# An antibody Fv against a winged helix-turn-helix domain

The target was a winged helix-turn-helix domain-containing protein from Muribaculum intestinale.

Target sequence: MVPIFTKFFYPVLKFLESGTVQNLKSAVLYVSDYFNLSDEDCQEKIKSGRATKVYDRVQWTMTYLKAAGLIISPKRGRYVITSKGKEVLNSDVTELNQKDLCKVSPEFEDFFHGKN

Starting VH and VL, each numbered sequentially: VH: DVQLQESGPSLVKPSQTLSLTCSVTGDSIIGKLFSWIRKFPGNRLEYMGYVNAADDVYYNPSLKSRISITRDTSKNQYYLDLNSVTTEDTATYYCANWGLYYWGQGTLVTVSA VL: DIVLTQSPATLSVTPGNSVSLSCRASQSVGTDLHWYQQKSHESPRLLIKYASTRMSGIPSRFSGSGSGTDFTLSINSVETEDFGMYFCQQDDTDDWTFGGGTKLEIK

Backbone model:
């Protein structure tokens, strides 16, 4: 079964820990293995049918991690971890959610809640 | 600025489904989360739940069997459905962003025969 | 469920005096405790996030303190526009709860 969206934050960030530039498809393959997803899980579509659930959640995860300053996108569809992202991984956490992103990133809190 | 506006019926009969819409202006709901909260007579607030950017939901366990929260990003709207209402569901219903920074004006829904 | 207990239930005050409102949690919520004001015929308004961080546009006479289970909202020199309901809210877990509120009213 495809996990809920927030379960993707940690393994996607972990995938990028080496500091090399990575693409979205490689991240999808990594998290599919990380979650031990079946072929049926990997084929499950979102309501619109335009993408798989796994692909959609990885893509949203990249958006959130970028908004939090934990990764950057040097080119469309390419991602690399920041020093802040590495600090989060060094803190012995094994899970992240949107509240955790707010706590480590004032920029994400502003993005996520909107500015007054 | 982001603004939220609740809409829907002000009167619902017992056993029916209460259906409300939250219309969001000034920002896109794509990638963001919005919540539903209600305030009972006597000033008690109850957090009802949210739907996230990937359509996962969180529901207050006291409502889990009766509640549905959905969204339509093309209309920039979130929705609340509460099934099998009783007079105890009479309340002012609010939509808000996930962190509860911005609240709509609220809409009073009375459940009465 | 984490129960938030607010006291007093009603607080009558003459404008110009200072007040403190209490919120106690049934278990530790760290600093994941927030304060809201709701005036008559208005929606709730976030005053203080994370126990002590005042929101932009909130007058400096409002301040918050505490952590764990005991939290305080202070209003120095209450003004007439401050009367209304005050709620605390915790979001340490997915089971978000509100306190029962304190009504601040003119003496």
């Amino acid at each position: 079964m495809v996990p809920i969206f927030t379960k993707f934050f940690y393994p996607v960030l972990k995938f990028l820990e080496s500091g090399t530039v990575q693409n979205l498809k490689s991240a999808v393959l990594y998290v599919s293995d990380y979650f031990n997803l079946s072929d049926e899980d990997c084929q499950e579509k979102i309501k619109s049918g335009r993408a798989t659930k796994v692909y959609d959640r990885v893509q949203w995860t990249m958006t959130y991690l970028k908004a939090a300053g934990l990764i950057i996108s040097p080119k469309r569809g390419r991602y690399v971890i920041t020093s802040k992202g590495k600090e989060v991984l060094n803190s012995d956490v094994t899970e992240l959610n949107q509240k955790d992103l707010c706590k480590v990133s004032p920029e994400f809190e502003d993005f996520f809640h909107g500015k007054n | 600025d982001v603004q939220l506006q609740e809409s829907g019926p002000s009167l619902v009969k017992p056993s029916q489904t209460l259906s409300l819409t939250c219309s969001v202006t000034g920002d896109s709901i794509i990638g963001k989360l919005f919540s539903w909260i209600r305030k009972f007579p006597g000033n008690r607030l109850e957090y009802m739940g949210y739907v996230n950017a990937a359509d996962d939901v969180y529901y207050n366990p006291s409502l889990k069997s009766r509640i549905s929260i959905t969204r339509d990003t093309s209309k920039n709207q979130y929705y609340l459905d509460l099934n099998s209402v009783t007079t105890e569901d009479t309340a002012t219903y609010y939509c808000a962003n996930w962190g509860l920074y911005y609240w709509g004006q609220g809409t009073l829904v009375t459940v009465s025969a | 469920d984490i129960v938030l207990t607010q006291s007093p239930a009603t607080l009558s005050v003459t404008p110009g005096n200072s007040v403190s409102l209490s919120c106690r949690a049934s278990q530790s919520v760290g600093t994941d405790l927030h304060w809201y004001q709701q005036k008559s015929h208005e929606s709730p308004r976030l005053l203080i996030k994370y126990a002590s961080t005042r929101m932009s546009g909130i007058p400096s006479r409002f301040s918050g303190s505490g952590s764990g289970t005991d939290f305080t909202l202070s209003i120095n020199s209450v003004e007439t526009e401050d009367f209304g309901m005050y709620f605390c809210q915790q979001d340490d877990t997915d089971d978000w709860t509100f306190g029962g509120g304190t009504k601040l009213e003119i003496k």

Every structure and binding outcome described here was predicted by computation, and none was measured.

## The first two VH loops

With the starting design as the baseline, mutating VH leucine 33 to isoleucine raised predicted affinity for the target. Both side chains, in CDR-H1, packed against the target's Phe112, and the new contacts appeared elsewhere. VH Lys32 settled against the target's Phe111, VH Tyr101 packed against its Glu109, and VH Tyr102 formed a hydrogen bond to its His113 backbone. Isoleucine branches closer to the main chain than leucine does, which may have adjusted how the loops sat. This design became the incumbent, the best so far and the basis for the next round.

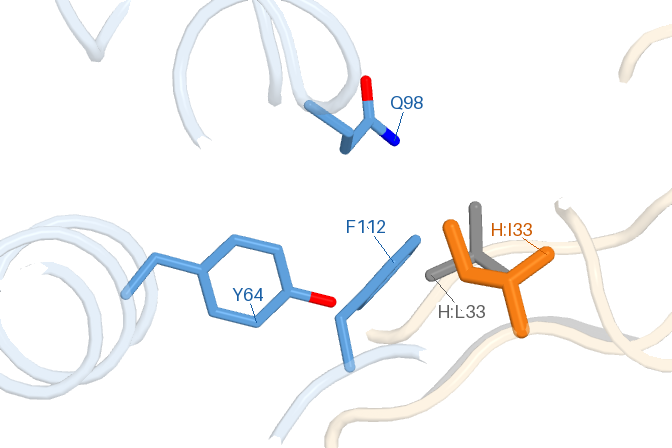
VH leucine 33 to isoleucine, with the old side chain in gray, the new one in orange and the target's Tyr64, Gln98 and Phe112 in blue. Each close-up shows one of several predicted models, with close polar atoms joined by dashes; the text counts only contacts that most of the models share.

Carrying VH aspartate 55 to asparagine, the binder was predicted to bind like the incumbent. Neither residue held a steady contact with the target from this CDR-H2 position, so the negative charge appeared dispensable. VH Lys32 lost its hold on the target's Phe111, and VH Val2 lost a backbone hydrogen bond to the target's Asn116, without evident cost. The mutation was not kept.

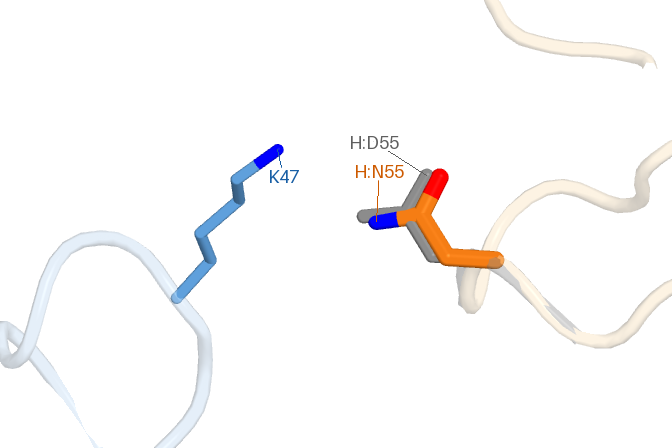
VH aspartate 55 to asparagine, shown with the target's Lys47.

The next round changed VH lysine 32 to tyrosine, and the computed outcome was a steep decline in binding. In CDR-H1, the lysine had packed against the target's Phe111 and hydrogen-bonded to its backbone, whereas the tyrosine lay against the target's Phe112 and Gly114. VL Asp91 gained packing with the target's Lys99, but VL Tyr50 left its Lys103 and the VH Val2 bond disappeared. Since the Phe111 contacts had been lost harmlessly a round earlier, a poor fit of the rigid ring was the likelier cause. Lysine stayed.

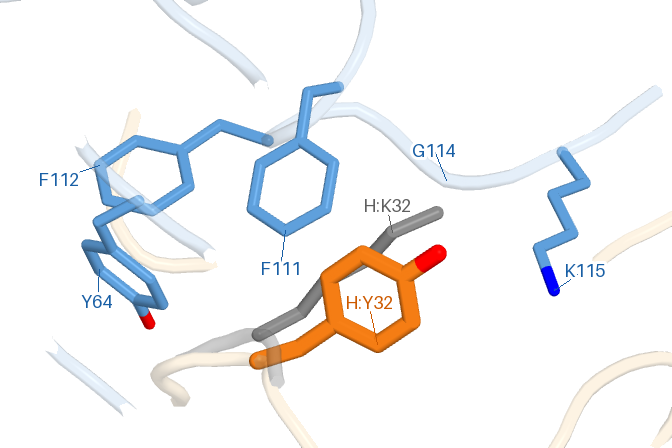
VH lysine 32 to tyrosine, shown with the target's Tyr64, Phe111, Phe112, Gly114 and Lys115.

For VH aspartate 27 to glutamate, predicted binding to the target was steady. The aspartate, also in CDR-H1, had only grazed the target's Gly114, and the longer glutamate found no lasting partner. The VH Val2 bond was lost, as was packing between VH Tyr102 and the target's His113. This peripheral position seemed to contribute little with either acid, and the incumbent stood.

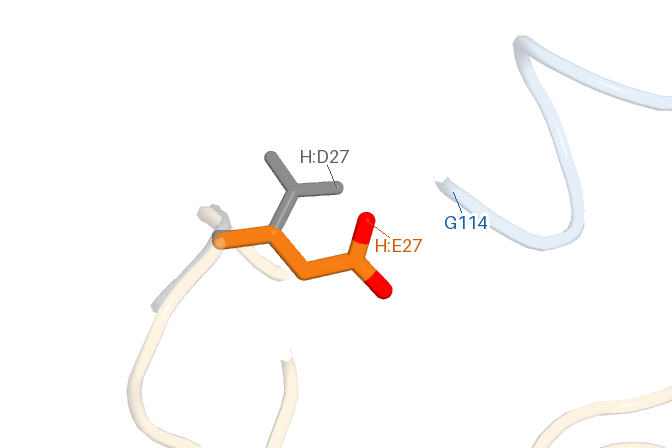
VH aspartate 27 to glutamate, shown with the target's Gly114.

The VH isoleucine 30 to leucine variant was expected to be just as able to bind the target. Both isomers packed from CDR-H1 against the target's Trp60, whose broad indole ring could presumably accept either shape. The hydrogen bonds from VH Val2 and Lys32 dropped away, again without apparent penalty. Isoleucine was retained.

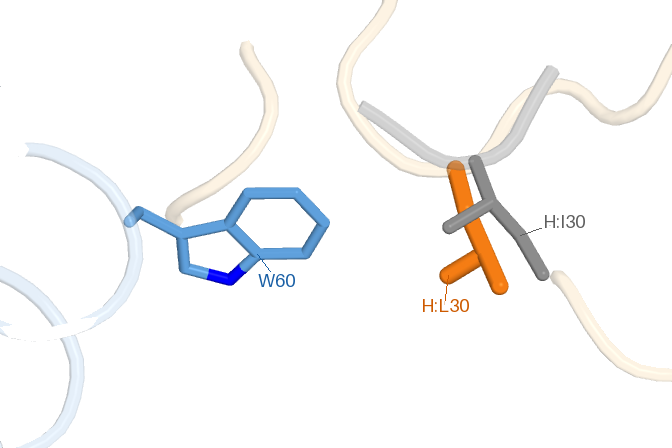
VH isoleucine 30 to leucine, shown with the target's Trp60.

## Around the target's Phe112 and His113

The VH asparagine 97 to isoleucine variant looked, in the prediction, like a worse binder than the incumbent. The asparagine, in CDR-H3, had hardly reached the target's His113; the isoleucine packed against it, and VH Trp98 gained a backbone hydrogen bond to the same residue. VL Asp92 also gained a salt bridge and a backbone hydrogen bond with the target's Lys99. Against this, VH Lys32 let go of the target's Phe111 and the VH Val2 bond broke. These contacts did not readily explain the decline, though the polar asparagine may have supported the loop's shape. The mutation was dropped.

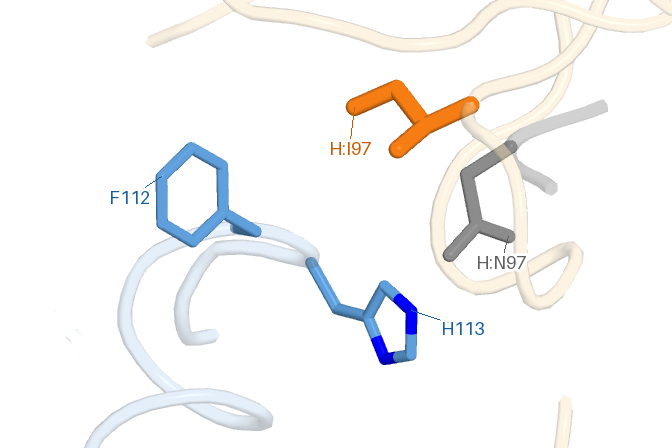
VH asparagine 97 to isoleucine, shown with the target's Phe112 and His113.

With the incumbent as the baseline, VH isoleucine 33 to glutamate left predicted affinity about where it was. The glutamate still packed against the target's Phe112, added packing with its Gln98, and hydrogen-bonded to both Gln98 and Tyr64. VH Ala53 also met the target's Tyr64, while the VH Val2 and Lys32 bonds were lost. Burying a carboxylate means stripping away water, and the new hydrogen bonds may have just repaid that cost. The position evidently did not require a hydrophobic residue, but isoleucine remained.

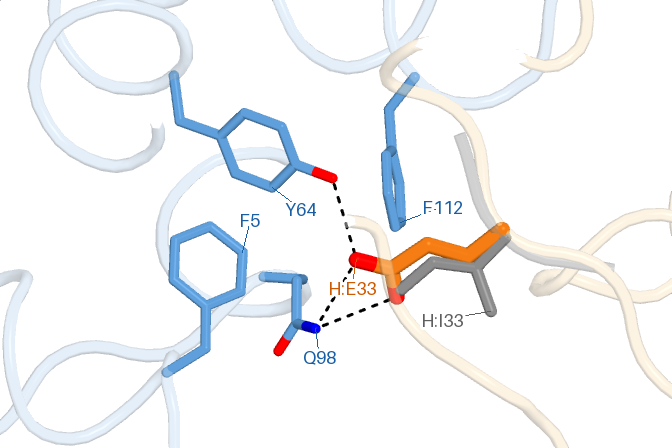
VH isoleucine 33 to glutamate, shown with the target's Phe5, Tyr64, Gln98 and Phe112.

## CDR-L3 and the target's Lys99

Carrying VL aspartate 92 to lysine, the binder was predicted to bind better than the incumbent. Both residues merely brushed the target's Lys99, and simple electrostatics would have favored the aspartate there. Elsewhere, VH Tyr102 gained packing against the target's Asn116, while the VH Val2 and Lys32 hydrogen bonds were lost. The contacts offered no clear reason for the gain. The design, now bearing VH Ile33 and VL Lys92, became the incumbent.

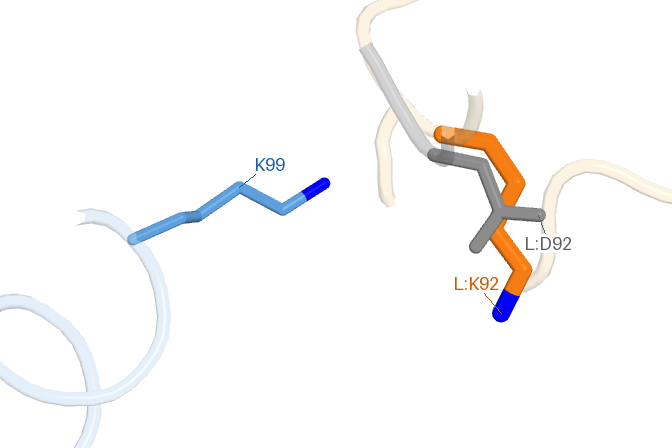
VL aspartate 92 to lysine, shown with the target's Lys99.

## The second and third VH loops

A change of VH alanine 53 to tyrosine brought a decline in computed binding. The alanine, in CDR-H2, had packed against the target's Trp60. The tyrosine kept that contact, reached the target's Phe5 and hydrogen-bonded to the target's Asp56, while VH Asp55 gained a salt bridge with its Lys47. However, VH Ala54 lost its packing on the target's Phe5, and VL Tyr50 parted from its Lys103. The large ring seemed to make its contacts by displacing others, and it was not adopted.

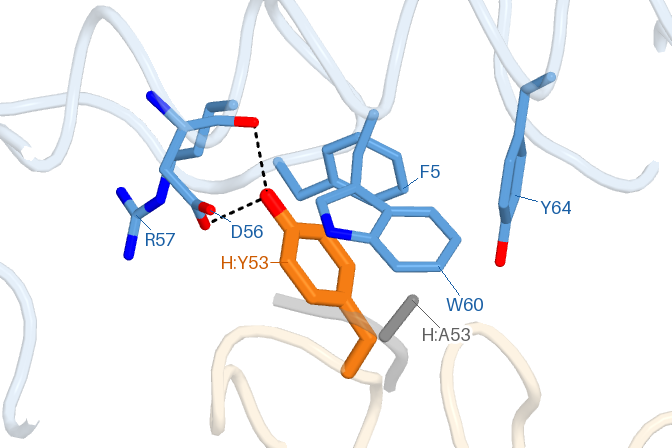
VH alanine 53 to tyrosine, shown with the target's Phe5, Asp56, Arg57, Trp60 and Tyr64.

For VH asparagine 97 to isoleucine, now tried alongside VL Lys92, predicted binding was lower. As before, a glancing contact with the target's His113 became firm packing, and VH Trp98 gained its backbone hydrogen bond to that residue. This time VH Gly99 lost its own backbone bond to the histidine, and VH Tyr102 left the target's Asn116. The same result in two backgrounds suggested that the isoleucine rearranged CDR-H3 unfavorably, so asparagine stayed.

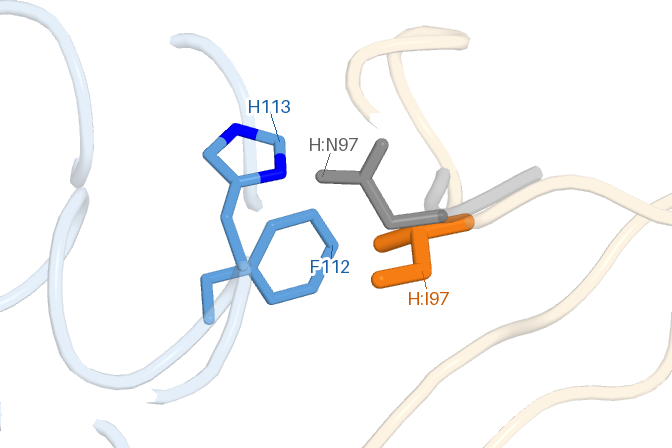
VH asparagine 97 to isoleucine in the VL Lys92 background, shown with the target's Phe112 and His113.

## VL against the target's Lys99 and Lys103

The VL aspartate 32 to tryptophan variant was expected to be far less able to bind the target. From CDR-L1, the aspartate had formed salt bridges with the target's Lys99 and Lys103; the tryptophan could only pack against them. VL Asp91 also lost its salt bridge to Lys99, and VL Tyr50 its packing on Lys103. A new backbone hydrogen bond from VL Lys92 to the target's Lys99 was little compensation. A bulky neutral ring had probably deprived both lysines of their countercharge, and the mutation was rejected.

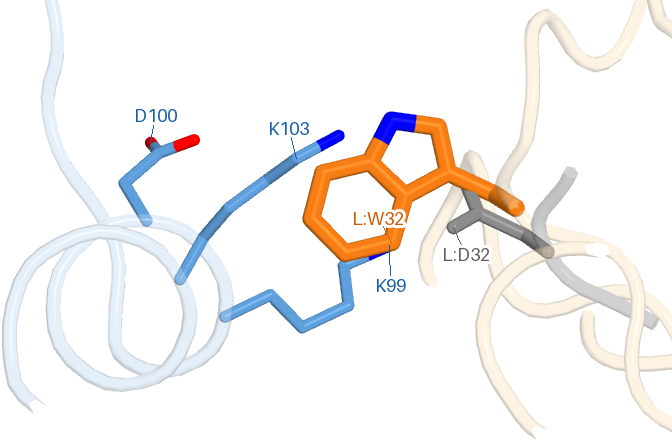
VL aspartate 32 to tryptophan, shown with the target's Lys99, Asp100 and Lys103.

The VL tyrosine 50 to serine variant looked, by computation, like neither a better nor a worse binder than the incumbent. The tyrosine, in CDR-L2, had rested against the target's Lys103, while the short serine made no persistent contact. This packing therefore seemed to be worth little, and its loss was unlikely by itself to explain the earlier declines. The incumbent kept its tyrosine.

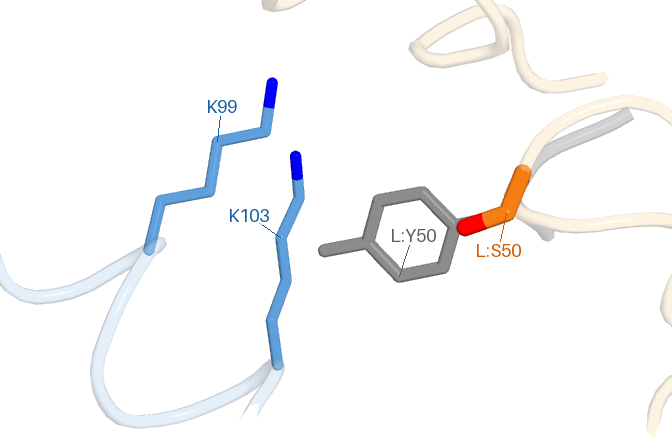
VL tyrosine 50 to serine, shown with the target's Lys99 and Lys103.

## CDR-H3 and the target's C-terminal tail

Relative to the incumbent, VH tyrosine 102 to phenylalanine held predicted affinity at baseline. Without its hydroxyl, the ring packed against the target's Lys115 instead of its Asn116. These residues lay in a terminal loop, which could plausibly accommodate either ring. Tyrosine was carried on.

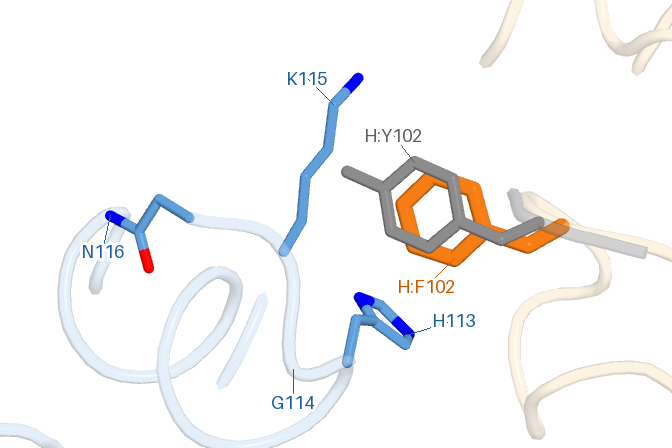
VH tyrosine 102 to phenylalanine, shown with the target's His113, Gly114, Lys115 and Asn116.

## CDR-H2 against the target's Phe5 and Trp60

Carrying VH alanine 54 to tryptophan, the binder was predicted to bind far worse than the incumbent. The alanine's methyl group had packed against the target's Phe5. With tryptophan, no reliable bound arrangement emerged, so its contacts could not be described. Most likely the indole had no room, and alanine was kept.

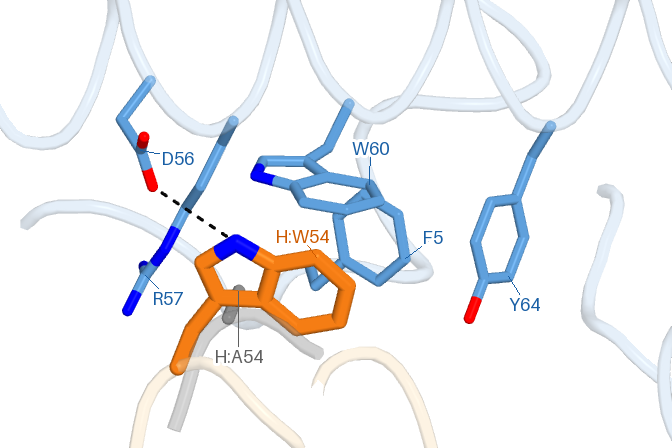
VH alanine 54 to tryptophan, shown with the target's Phe5, Asp56, Arg57, Trp60 and Tyr64.

When VH alanine 53 was changed to valine, the computed outcome was an improvement in binding. The valine preserved the packing against the target's Trp60 and extended it to Phe5. Tyrosine had reached both rings too, but the compact valine did so without dislodging VH Ala54, which suggested space for only a modest enlargement. At the tail, VH Asp1 replaced VH Tyr102 in packing against the target's Asn116. This design became the incumbent.

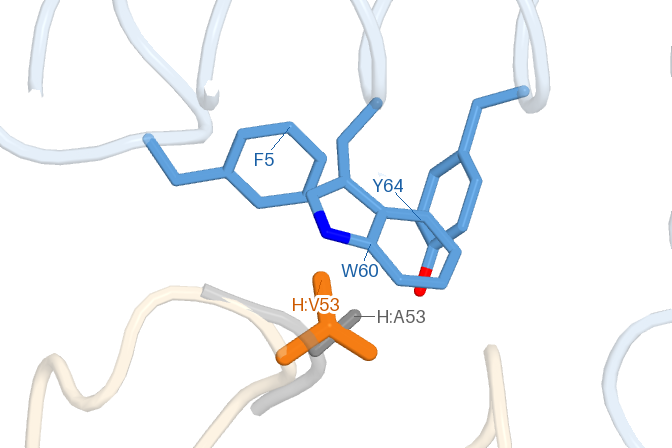
VH alanine 53 to valine, shown with the target's Phe5, Trp60 and Tyr64.

## The assembled interface

The best design overall combined VH leucine 33 to isoleucine, VH alanine 53 to valine and VL aspartate 92 to lysine. It was predicted to bind far better than the starting design, with a confidently modelled interface.

Final VH and VL: VH: DVQLQESGPSLVKPSQTLSLTCSVTGDSIIGKIFSWIRKFPGNRLEYMGYVNVADDVYYNPSLKSRISITRDTSKNQYYLDLNSVTTEDTATYYCANWGLYYWGQGTLVTVSA VL: DIVLTQSPATLSVTPGNSVSLSCRASQSVGTDLHWYQQKSHESPRLLIKYASTRMSGIPSRFSGSGSGTDFTLSINSVETEDFGMYFCQQDKTDDWTFGGGTKLEIK

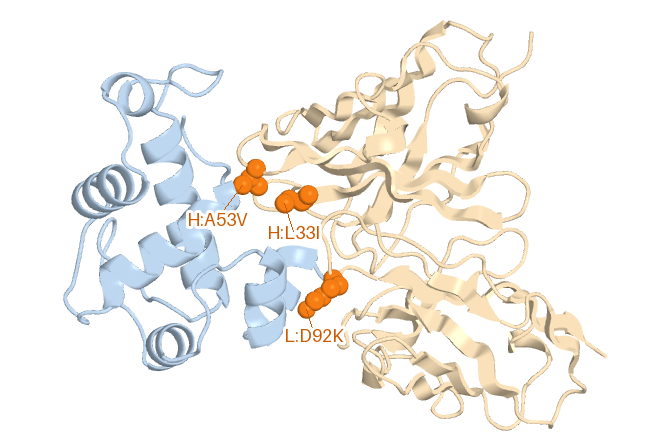
The whole final complex, with the target in pale blue, the binder in pale orange and the side chains that differ from the start as orange spheres.

## What the target wants from a binder

The predictions favored small nonpolar side chains against the target's Phe5 and Trp60, with valine at VH 53 and alanine at VH 54. Against its Phe112, isoleucine and glutamate served about equally at VH 33. Its Lys99 and Lys103 called for acidic partners, supplied by VL Asp32 and Asp91, although the more peripheral VL 92 did better with lysine for reasons that remained unclear.

Other modelled anchors were never mutated, so their importance was untested. VH Asp56 and VL Lys49 formed salt bridges with the target's Arg57 and Glu109, respectively. VH Trp98 packed against its Gln98, Lys99 and Phe112, VH Tyr101 engaged its Glu109 and His113, and the VH Gly31 backbone bonded to its Tyr64.

The substitutions tried at VH 27, 30, 55 and 102 and at VL 50 made little predicted difference. The predictions argued against isoleucine at VH 97 and against the large aromatic side chains tried at VH 32, 53 and 54 and VL 32. Overall, they favored a close fit and paired charges over added bulk, even when that bulk brought new contacts.